# Reshaping a nanobody against a helix-turn-helix protein

A phenylalanine sits at the start of a helix in this site, and the nanobody meets it backbone to backbone. The target is a helix-turn-helix protein from Cytophagales, or possibly one domain of it. Every structure and binding effect described here is predicted by computation, not measured.

Target sequence: MMAKRKTKSTKPILNRIKEVLEEQGKTQTWLAEKLDKDFVTVTRYVNNHRQPSLETLFEIGRVLRVNPKDLINY

Starting nanobody: QVQLVESGGGLVQPGGSLRLSCAASGIILERGTPGWYRQAPGKQRELVARSLTPSRSKYADSVKGRFTISRDNDKSTVYLQMNSLKPEDTAVYYCNIKYDDPDEDEPVHSWGQGTQVTVSS

A model of the two together, with the target as the first chain:
């Protein structure tokens, strides 16, 4: 019970980065290396705990070869 | 709770080597970015090395080429291999792990108690 199941995050799910990574068979580690960011920063984007800046979102789109609009969750 | 315990510090002659260890409990090591910091008397704590991803690490300029951070996920342990030690490397060395906690708005940092490294003739 040490990692007592924390309450689930209440932050909105605004991006689809996780889904796009899964569709492309890419890992969070791979993305962190391509963005030159530490793994925890990328994990927080992927889990929607922190949204990337628009600048970073466009960079993610370039790295994943998708239109940034496809990284936004409507 | 995350706990970090450093070991491997001690007294060594210039040019010598030491390997610091940091045993982590309460966390899955792969989910964090571990690092080593140091603090000499009268100085601010400074970053020495951080494992950004399993294949990429960042080092202070003063230690590049001499120090190597690594991890053994099976043992939940982070290492700092220190070679070609100099008197200016004398400090208390601290293990740190940065990680994501869904209940927190910012990344969380956990720190060890520190281990003394003294380089002197």
């Amino acid at each position: 019970m040490m990692a007592k199941r924390k309450t689930k995050s209440t932050k909105p799910i605004l991006n689809r980065i996780k889904e796009v990574l899964e569709e492309q068979g890419k890992t969070q580690t791979w993305l962190a290396e391509k963005l030159d960011k530490d793994f925890v920063t990328v994990t927080r984007y992927v889990n929607n705990h922190r949204q990337p800046s628009l600048e970073t979102l466009f960079e993610i789109g370039r790295v994943l070869r998708v239109n940034p609009k496809d990284l936004i969750n409507y | 709770q995350v706990q970090l315990v450093e070991s491997g510090g001690g007294l060594v002659q210039p040019g010598g080597s030491l390997r610091l260890s940091c045993a982590a409990s309460g966390i899955i090591l792969e989910r964090g970015t571990p690092g080593w910091y140091r603090q000499a008397p009268g100085k601010q704590r400074e970053l020495v090395a951080r494992s950004l991803t399993p294949s990429r690490s960042k080092y202070a300029d003063s230690v590049k080429g001499r120090f190597t951070i690594s991890r053994d996920n099976d043992k939940s342990t982070v290492y700092l291999q220190m070679n070609s030690l100099k008197p200016e490397d004398t400090a208390v060395y601290y293990c740190n792990i940065k990680y994501d906690d869904p209940d927190e708005d910012e990344p969380v940092h956990s720190w060890g108690q520190g281990t003394q490294v003294t380089v002197s003739s």

Numbering runs sequentially along each chain, with no antibody scheme, and all mutations are in the binder. At the start, CDR2 lies against target Thr29, Ala32, Glu33 and Asp36, and its Leu52 makes the backbone hydrogen bond with target Phe39. In the middle, binder Thr33 of CDR1 and Lys98 of CDR3 meet target Asp38 and Val40. An acidic stretch of CDR3 faces target Lys11, Arg44 and His49. Each trial builds on the current lead, initially this design.

## Trial 1: Thr33Tyr/Pro102Glu

With Thr33Tyr/Pro102Glu, predicted affinity falls sharply. Binder Thr33 fits against target Asp38, Phe39 and Val40, whereas Pro102 only grazes target Ser9 and His49. The variant cannot be placed reliably. A tyrosine ring may be too large for the threonine's space, though the paired mutation could contribute.

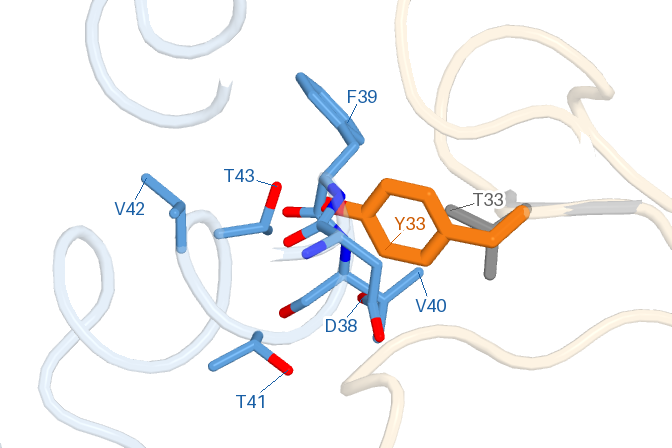
Thr33Tyr laid onto the earlier pose, with the old side chain gray, the new one orange and target Asp38 through Thr43 blue. Each close-up shows one of several predicted models, with close polar atoms joined by dashes; only those that persist from model to model count as bonds in the text.

## Trial 2: Asp105Asn/Glu106Phe

Asp105Asn/Glu106Phe reduces predicted binding. Binder Asp105 forms a salt bridge with target Lys11; the neutral asparagine makes only backbone hydrogen bonds, to target Lys11 and Arg44. Binder position 106 stays marginal as phenylalanine. Removing negative charge beside a basic patch is the likely cost, and a new bond from binder Arg56 to the target Lys37 backbone does not offset it.

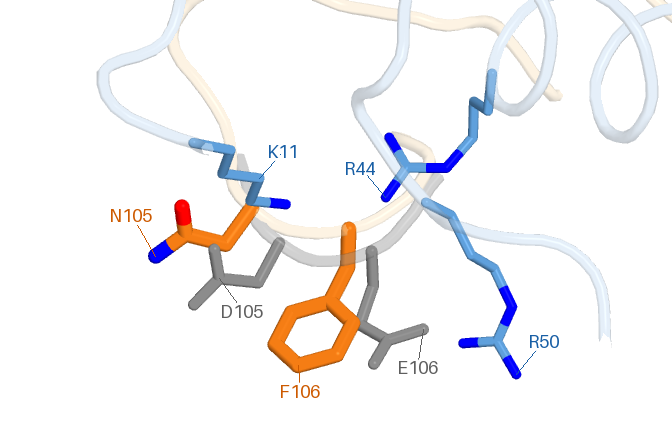
Asp105Asn/Glu106Phe beside target Lys11, Arg44 and Arg50.

## Trial 3: Asp103Ser/Pro107Met

Asp103Ser/Pro107Met lowers predicted affinity. Serine gives up the aspartate's faint contact with target Thr7. Methionine keeps the proline's packing against target Arg44 and reaches target Val40, but binder Thr33 loses its hold on target Phe39 and Val40. Contact gained in one place can be paid for in another.

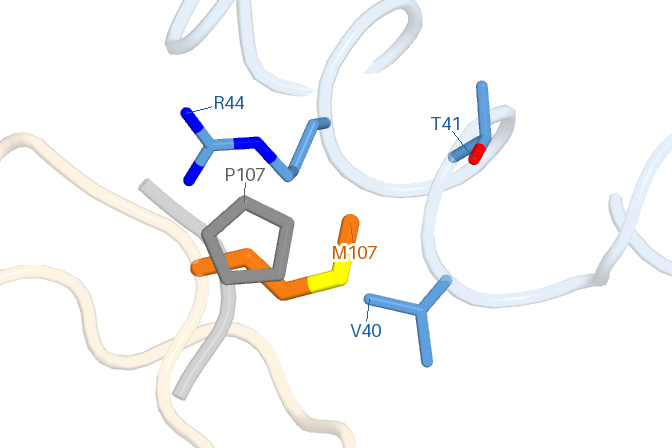
Pro107Met with target Val40, Thr41 and Arg44.

## Trial 4: Thr33Ile/Thr53Ala

For Thr33Ile/Thr53Ala, predicted binding is reduced, and no dependable pose emerges. Both mutations remove a hydroxyl near an acidic target residue. Alanine cannot reproduce the side-chain chemistry of binder Thr53, which hydrogen-bonds to target Glu33, and isoleucine brings extra hydrocarbon toward target Asp38. Either could be responsible.

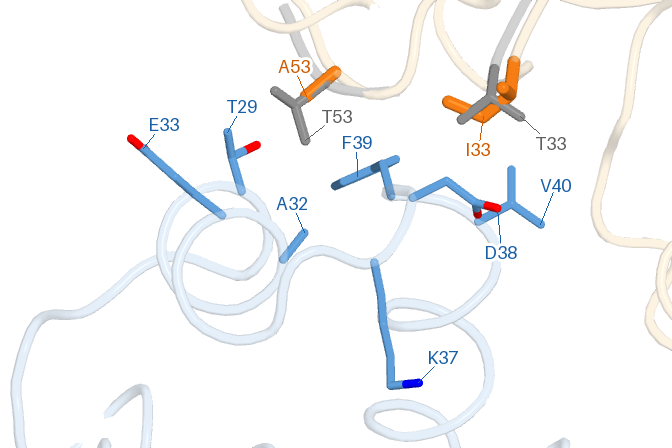
Thr33Ile/Thr53Ala among target residues including Glu33, Asp38, Phe39 and Val40.

## Trial 5: Lys98Tyr

The single mutation Lys98Tyr causes a large fall in predicted affinity. Lysine suits this spot: its amine pairs with target Asp38 while its aliphatic stem rests on target Val40. The variant's placement is uncertain, but tyrosine cannot supply that charge, and its rigid ring may fit poorly.

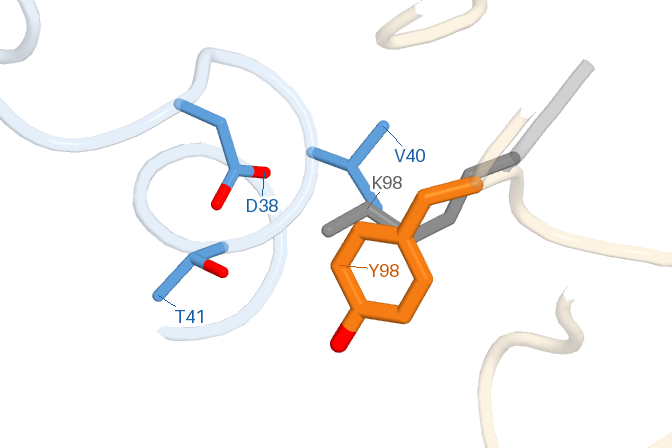
Lys98Tyr next to target Asp38, Val40 and Thr41.

## Trial 6: Asp100Gly

Asp100Gly weakens predicted binding. Binder Asp100 lies against target Arg44 and His49, making a salt bridge with the first and a hydrogen bond with the second. Glycine has no side chain for either job and may also loosen CDR3, although the modelled complex is too uncertain to show this.

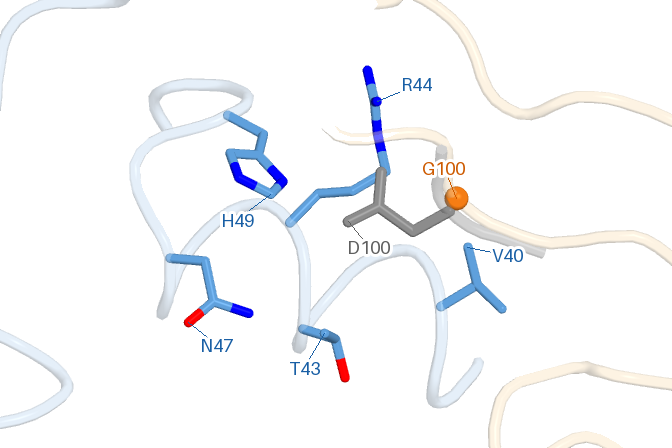
Asp100Gly with target Val40, Thr43, Arg44, Asn47 and His49.

## Trial 7: Gly32Ile

With Gly32Ile, predicted affinity falls. Glycine only brushes target Val40, and isoleucine adds just a glancing contact with target Phe39. Next door, binder Thr33 gains a hydrogen bond to target Asp38 but stops packing against target Phe39 and Val40. The branched side chain seems to shift CDR1 while offering little itself.

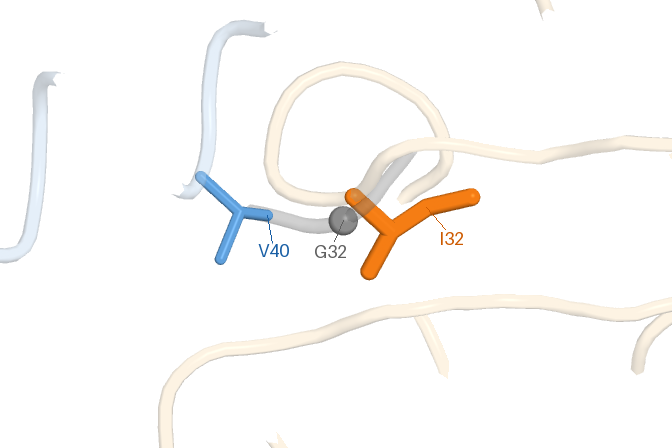
Gly32Ile near target Val40.

## Trial 8: Gly32Gln

Gly32Gln leaves predicted binding essentially unchanged, so the starting design remains the current lead. Glutamine hardly reaches target Val40. Binder Thr33 loses its packing against target Phe39 but hydrogen-bonds to target Asp38 and the Val40 backbone. Size alone therefore does not explain the isoleucine result; branching near the backbone or lack of polarity may matter more.

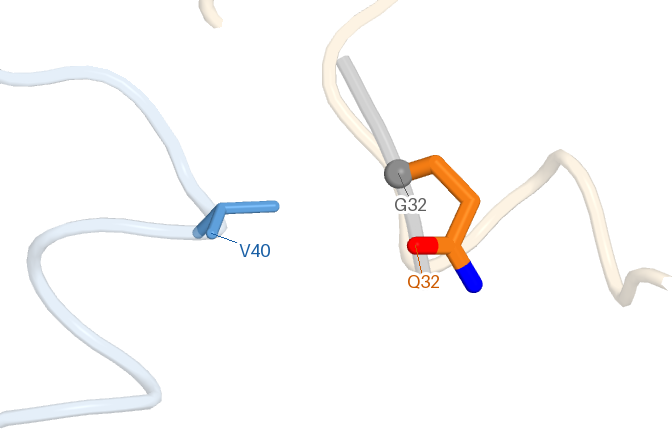
Gly32Gln near target Val40.

## Trial 9: Arg56Tyr

Arg56Tyr improves predicted binding and becomes the current lead. Tyrosine still lies against target Glu33 and Asp36, replacing the arginine's salt bridge to Asp36 with a hydrogen bond. Binder Lys58 takes over the salt bridge, and binder Thr53 reaches target Thr29. Binder Thr33 trades packing against target Phe39 and Val40 for a hydrogen bond to Asp38. The gain may come from this wider rearrangement as much as from the ring.

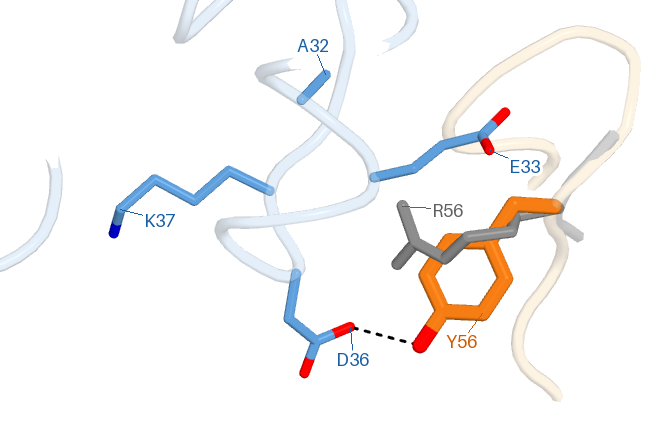
Arg56Tyr beside target Ala32, Glu33, Asp36 and Lys37.

## Trial 10: Gly32Ala/Leu52Asn

After Gly32Ala/Leu52Asn, predicted affinity holds about level, and the pair is not kept. Like leucine, binder Asn52 rests on target Asp38 and retains the bond to target Phe39, which uses only main-chain atoms. Binder Ala32 just skims target Val40. CDR3 picks up contacts with target Ser9, Lys11 and His49, while binder Thr53 loses packing against target Glu33.

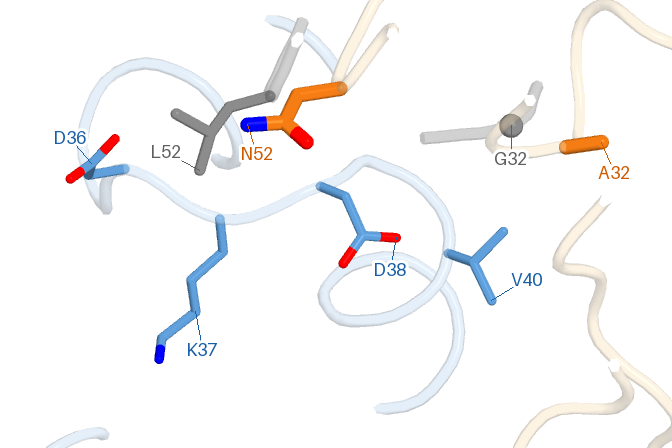
Gly32Ala/Leu52Asn with target Asp36, Lys37, Asp38 and Val40.

## Trial 11: Leu52Asn/Pro54Glu/Tyr56Arg

With Leu52Asn/Pro54Glu/Tyr56Arg, predicted affinity rises, and all three are carried forward. Binder Asn52 keeps the leucine's contacts and adds packing against target Lys37. Binder position 54 has no stable contact in either the previous lead or this variant. The restored Arg56 leaves target Asp36 and hydrogen-bonds to the backbone of target Glu33. These contacts do not reveal which mutation helps, particularly as tyrosine was preferred at position 56 earlier.

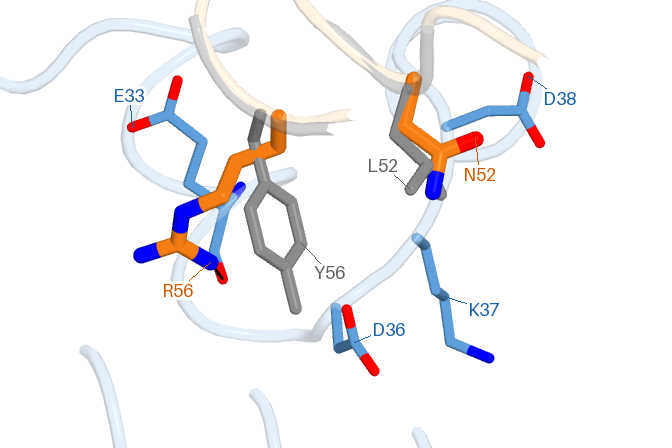
Leu52Asn/Tyr56Arg against target Glu33, Asp36, Lys37 and Asp38.

## Trial 12: Ser55Gly/Pro107Gly

Ser55Gly/Pro107Gly greatly reduces predicted binding and leaves no trustworthy pose. In the current lead, Ser55 hydrogen-bonds to target Glu33 and Pro107 leans on target Arg44. The glycines remove side chains at both ends of the interface, and probably make both loops more costly to order.

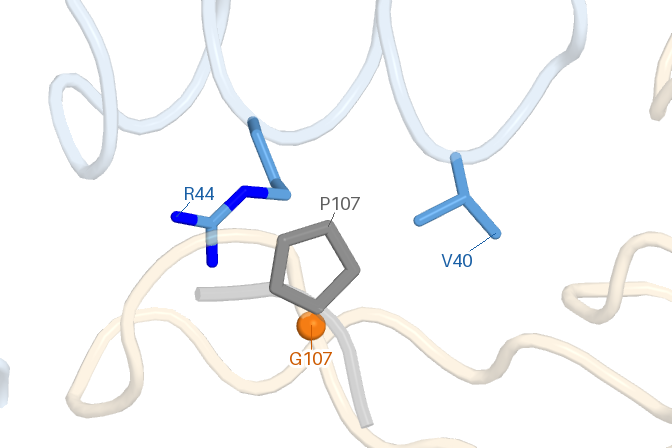
Pro107Gly laid onto the earlier pose, with target Val40 and Arg44.

## Trial 13: Thr33Ser/Asn52Leu/Asp100Tyr

Thr33Ser/Asn52Leu/Asp100Tyr brings a steep drop in predicted affinity. Binder Tyr100 spreads over target Thr43, Arg44, Asn47 and His49, but without the aspartate's salt bridge or hydrogen bond. Binder Ser33 loses the threonine's bonds to target Asp38 and the Val40 backbone, suggesting that the methyl group helps aim the hydroxyl. Binder Leu52 lets go of target Lys37, and binder Lys98 loses a hydrogen bond to target Thr41. New contacts elsewhere do not compensate.

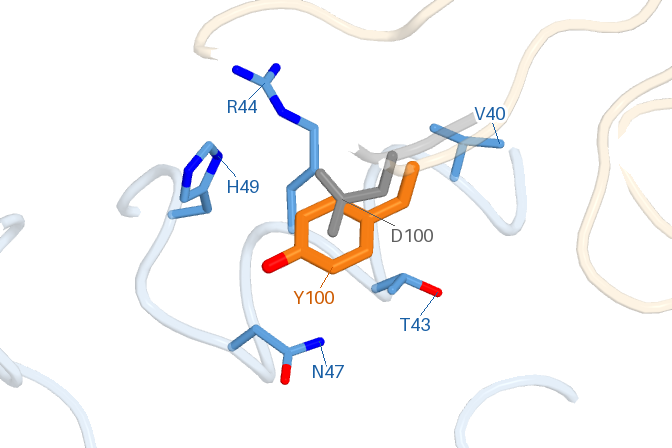
Asp100Tyr with target Val40, Thr43, Arg44, Asn47 and His49.

## Trial 14: Lys98Ile/Tyr99Val/Pro102Asn

For Lys98Ile/Tyr99Val/Pro102Asn, predicted binding is much reduced. Binder Ile98 preserves packing against target Val40 but loses the salt bridge to target Asp38 and the hydrogen bond to target Thr41. Binder position 99 remains peripheral, and Asn102 settles against target His49. Taken with Lys98Tyr, this points to the missing amine, though it is not isolated here.

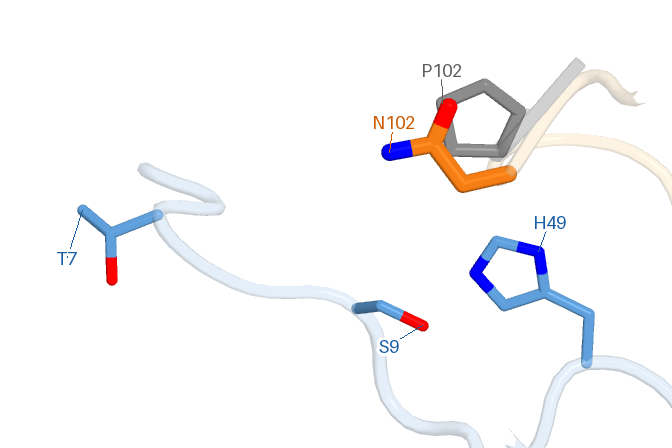
Pro102Asn near target Thr7, Ser9 and His49.

## Trial 15: Gly32Arg/Asn52Leu/Glu104Asp

Gly32Arg/Asn52Leu/Glu104Asp sends predicted affinity far down. Binder Arg32 only grazes target Val40, and Leu52 no longer reaches target Lys37. Binder Thr33 loses its bond to the target Val40 backbone, and binder Thr53 its packing against target Glu33. Yet there are gains, including backbone bonds from binder Asp104 to target Lys11 and Arg44, and a salt bridge from binder Arg56 to target Asp36. The contacts do not explain so large a fall.

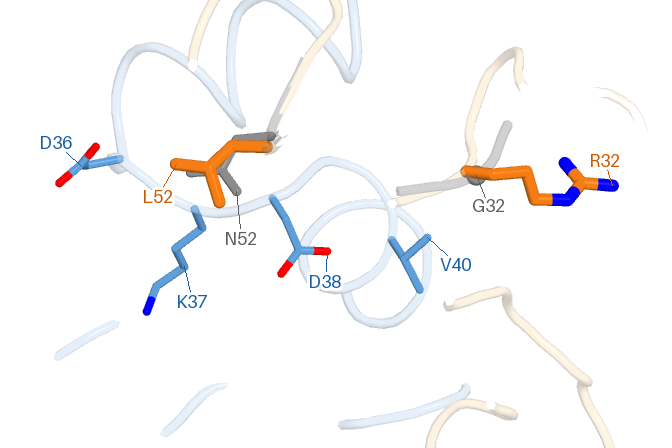
Gly32Arg/Asn52Leu with target Asp36, Lys37, Asp38 and Val40.

## Trial 16: Gly32Ala/Tyr99Arg

Gly32Ala/Tyr99Arg raises predicted affinity, and both mutations join the current lead. Each position only brushes target Val40 before and after, with alanine also skimming target Phe39, so direct contacts offer no explanation. An effect on loop conformation is possible. Gly32Ala was part of a neutral pair earlier, but that different background cannot establish arginine as the cause.

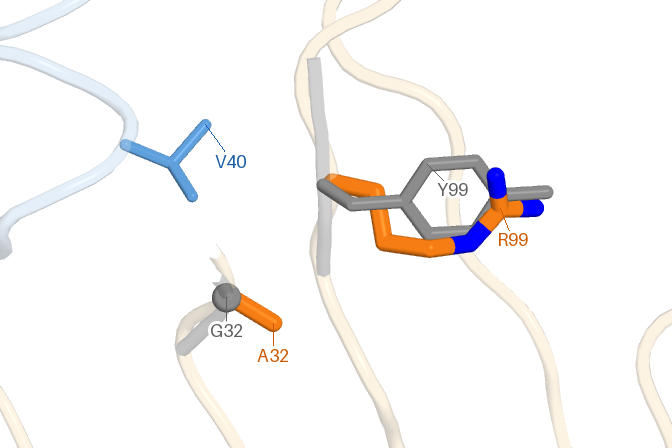
Gly32Ala/Tyr99Arg near target Val40.

## Trial 17: Thr33Glu/Arg99Pro/Glu106Ile

With Thr33Glu/Arg99Pro/Glu106Ile, predicted binding is severely reduced, and the variant finds no convincing pose. Glutamate replaces a hydrogen-bond partner of target Asp38 with a like charge, which probably repels it. Proline may distort CDR3, and isoleucine removes an acid at the fringe of target Arg44 and Arg50. Their shares cannot be separated.

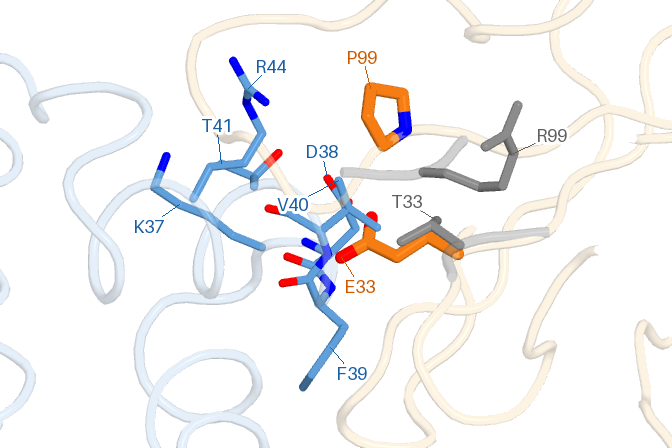
Thr33Glu/Arg99Pro laid onto the earlier pose, with target Lys37 through Thr41 and Arg44.

## What this target wants from a binder

The best design comes from trial 16 and differs from the start by Gly32Ala/Leu52Asn/Pro54Glu/Tyr99Arg, position 56 having returned to arginine. Its predicted binding is greatly improved over the start, and its interface is modelled with confidence.

Final nanobody: QVQLVESGGGLVQPGGSLRLSCAASGIILERATPGWYRQAPGKQRELVARSNTESRSKYADSVKGRFTISRDNDKSTVYLQMNSLKPEDTAVYYCNIKRDDPDEDEPVHSWGQGTQVTVSS

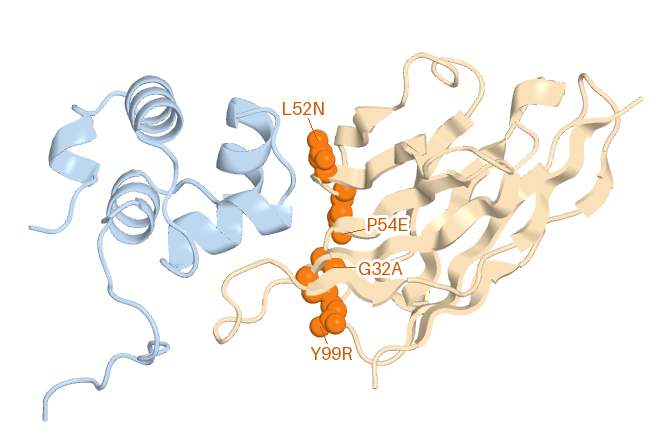
The whole final complex, with the target pale blue, the binder pale orange and side chains that differ from the start as orange spheres.

At the centre, the predictions favor threonine at binder position 33 and lysine at 98, which offer polar groups to target Asp38 and carbon surface to target Val40. In CDR2 they favor a backbone bond from position 52 to target Phe39, with asparagine there in the best combination, and the small hydroxyl side chains of Thr53 and Ser55 facing target Glu33. Binder position 56 accepts tyrosine or arginine, depending on its neighbours.

Toward the basic side of the site, the predictions favor acids: binder Asp100 for target Arg44 and His49, and binder Asp105 for target Lys11. Binder Pro107 adds compact packing against target Val40 and Arg44. The binder's Ala32, Glu54 and Arg99 belong to improved combinations despite little direct contact, so the periphery is worth exploring.

The changes to avoid, by these predictions, are removing charge at binder positions 98, 100 or 105, replacing Thr33, putting isoleucine at 32, and swapping contacting residues for glycine. Several of these lessons rest on combined mutations, but extra packing repeatedly fails to make up for lost polar contacts at the centre and along CDR3.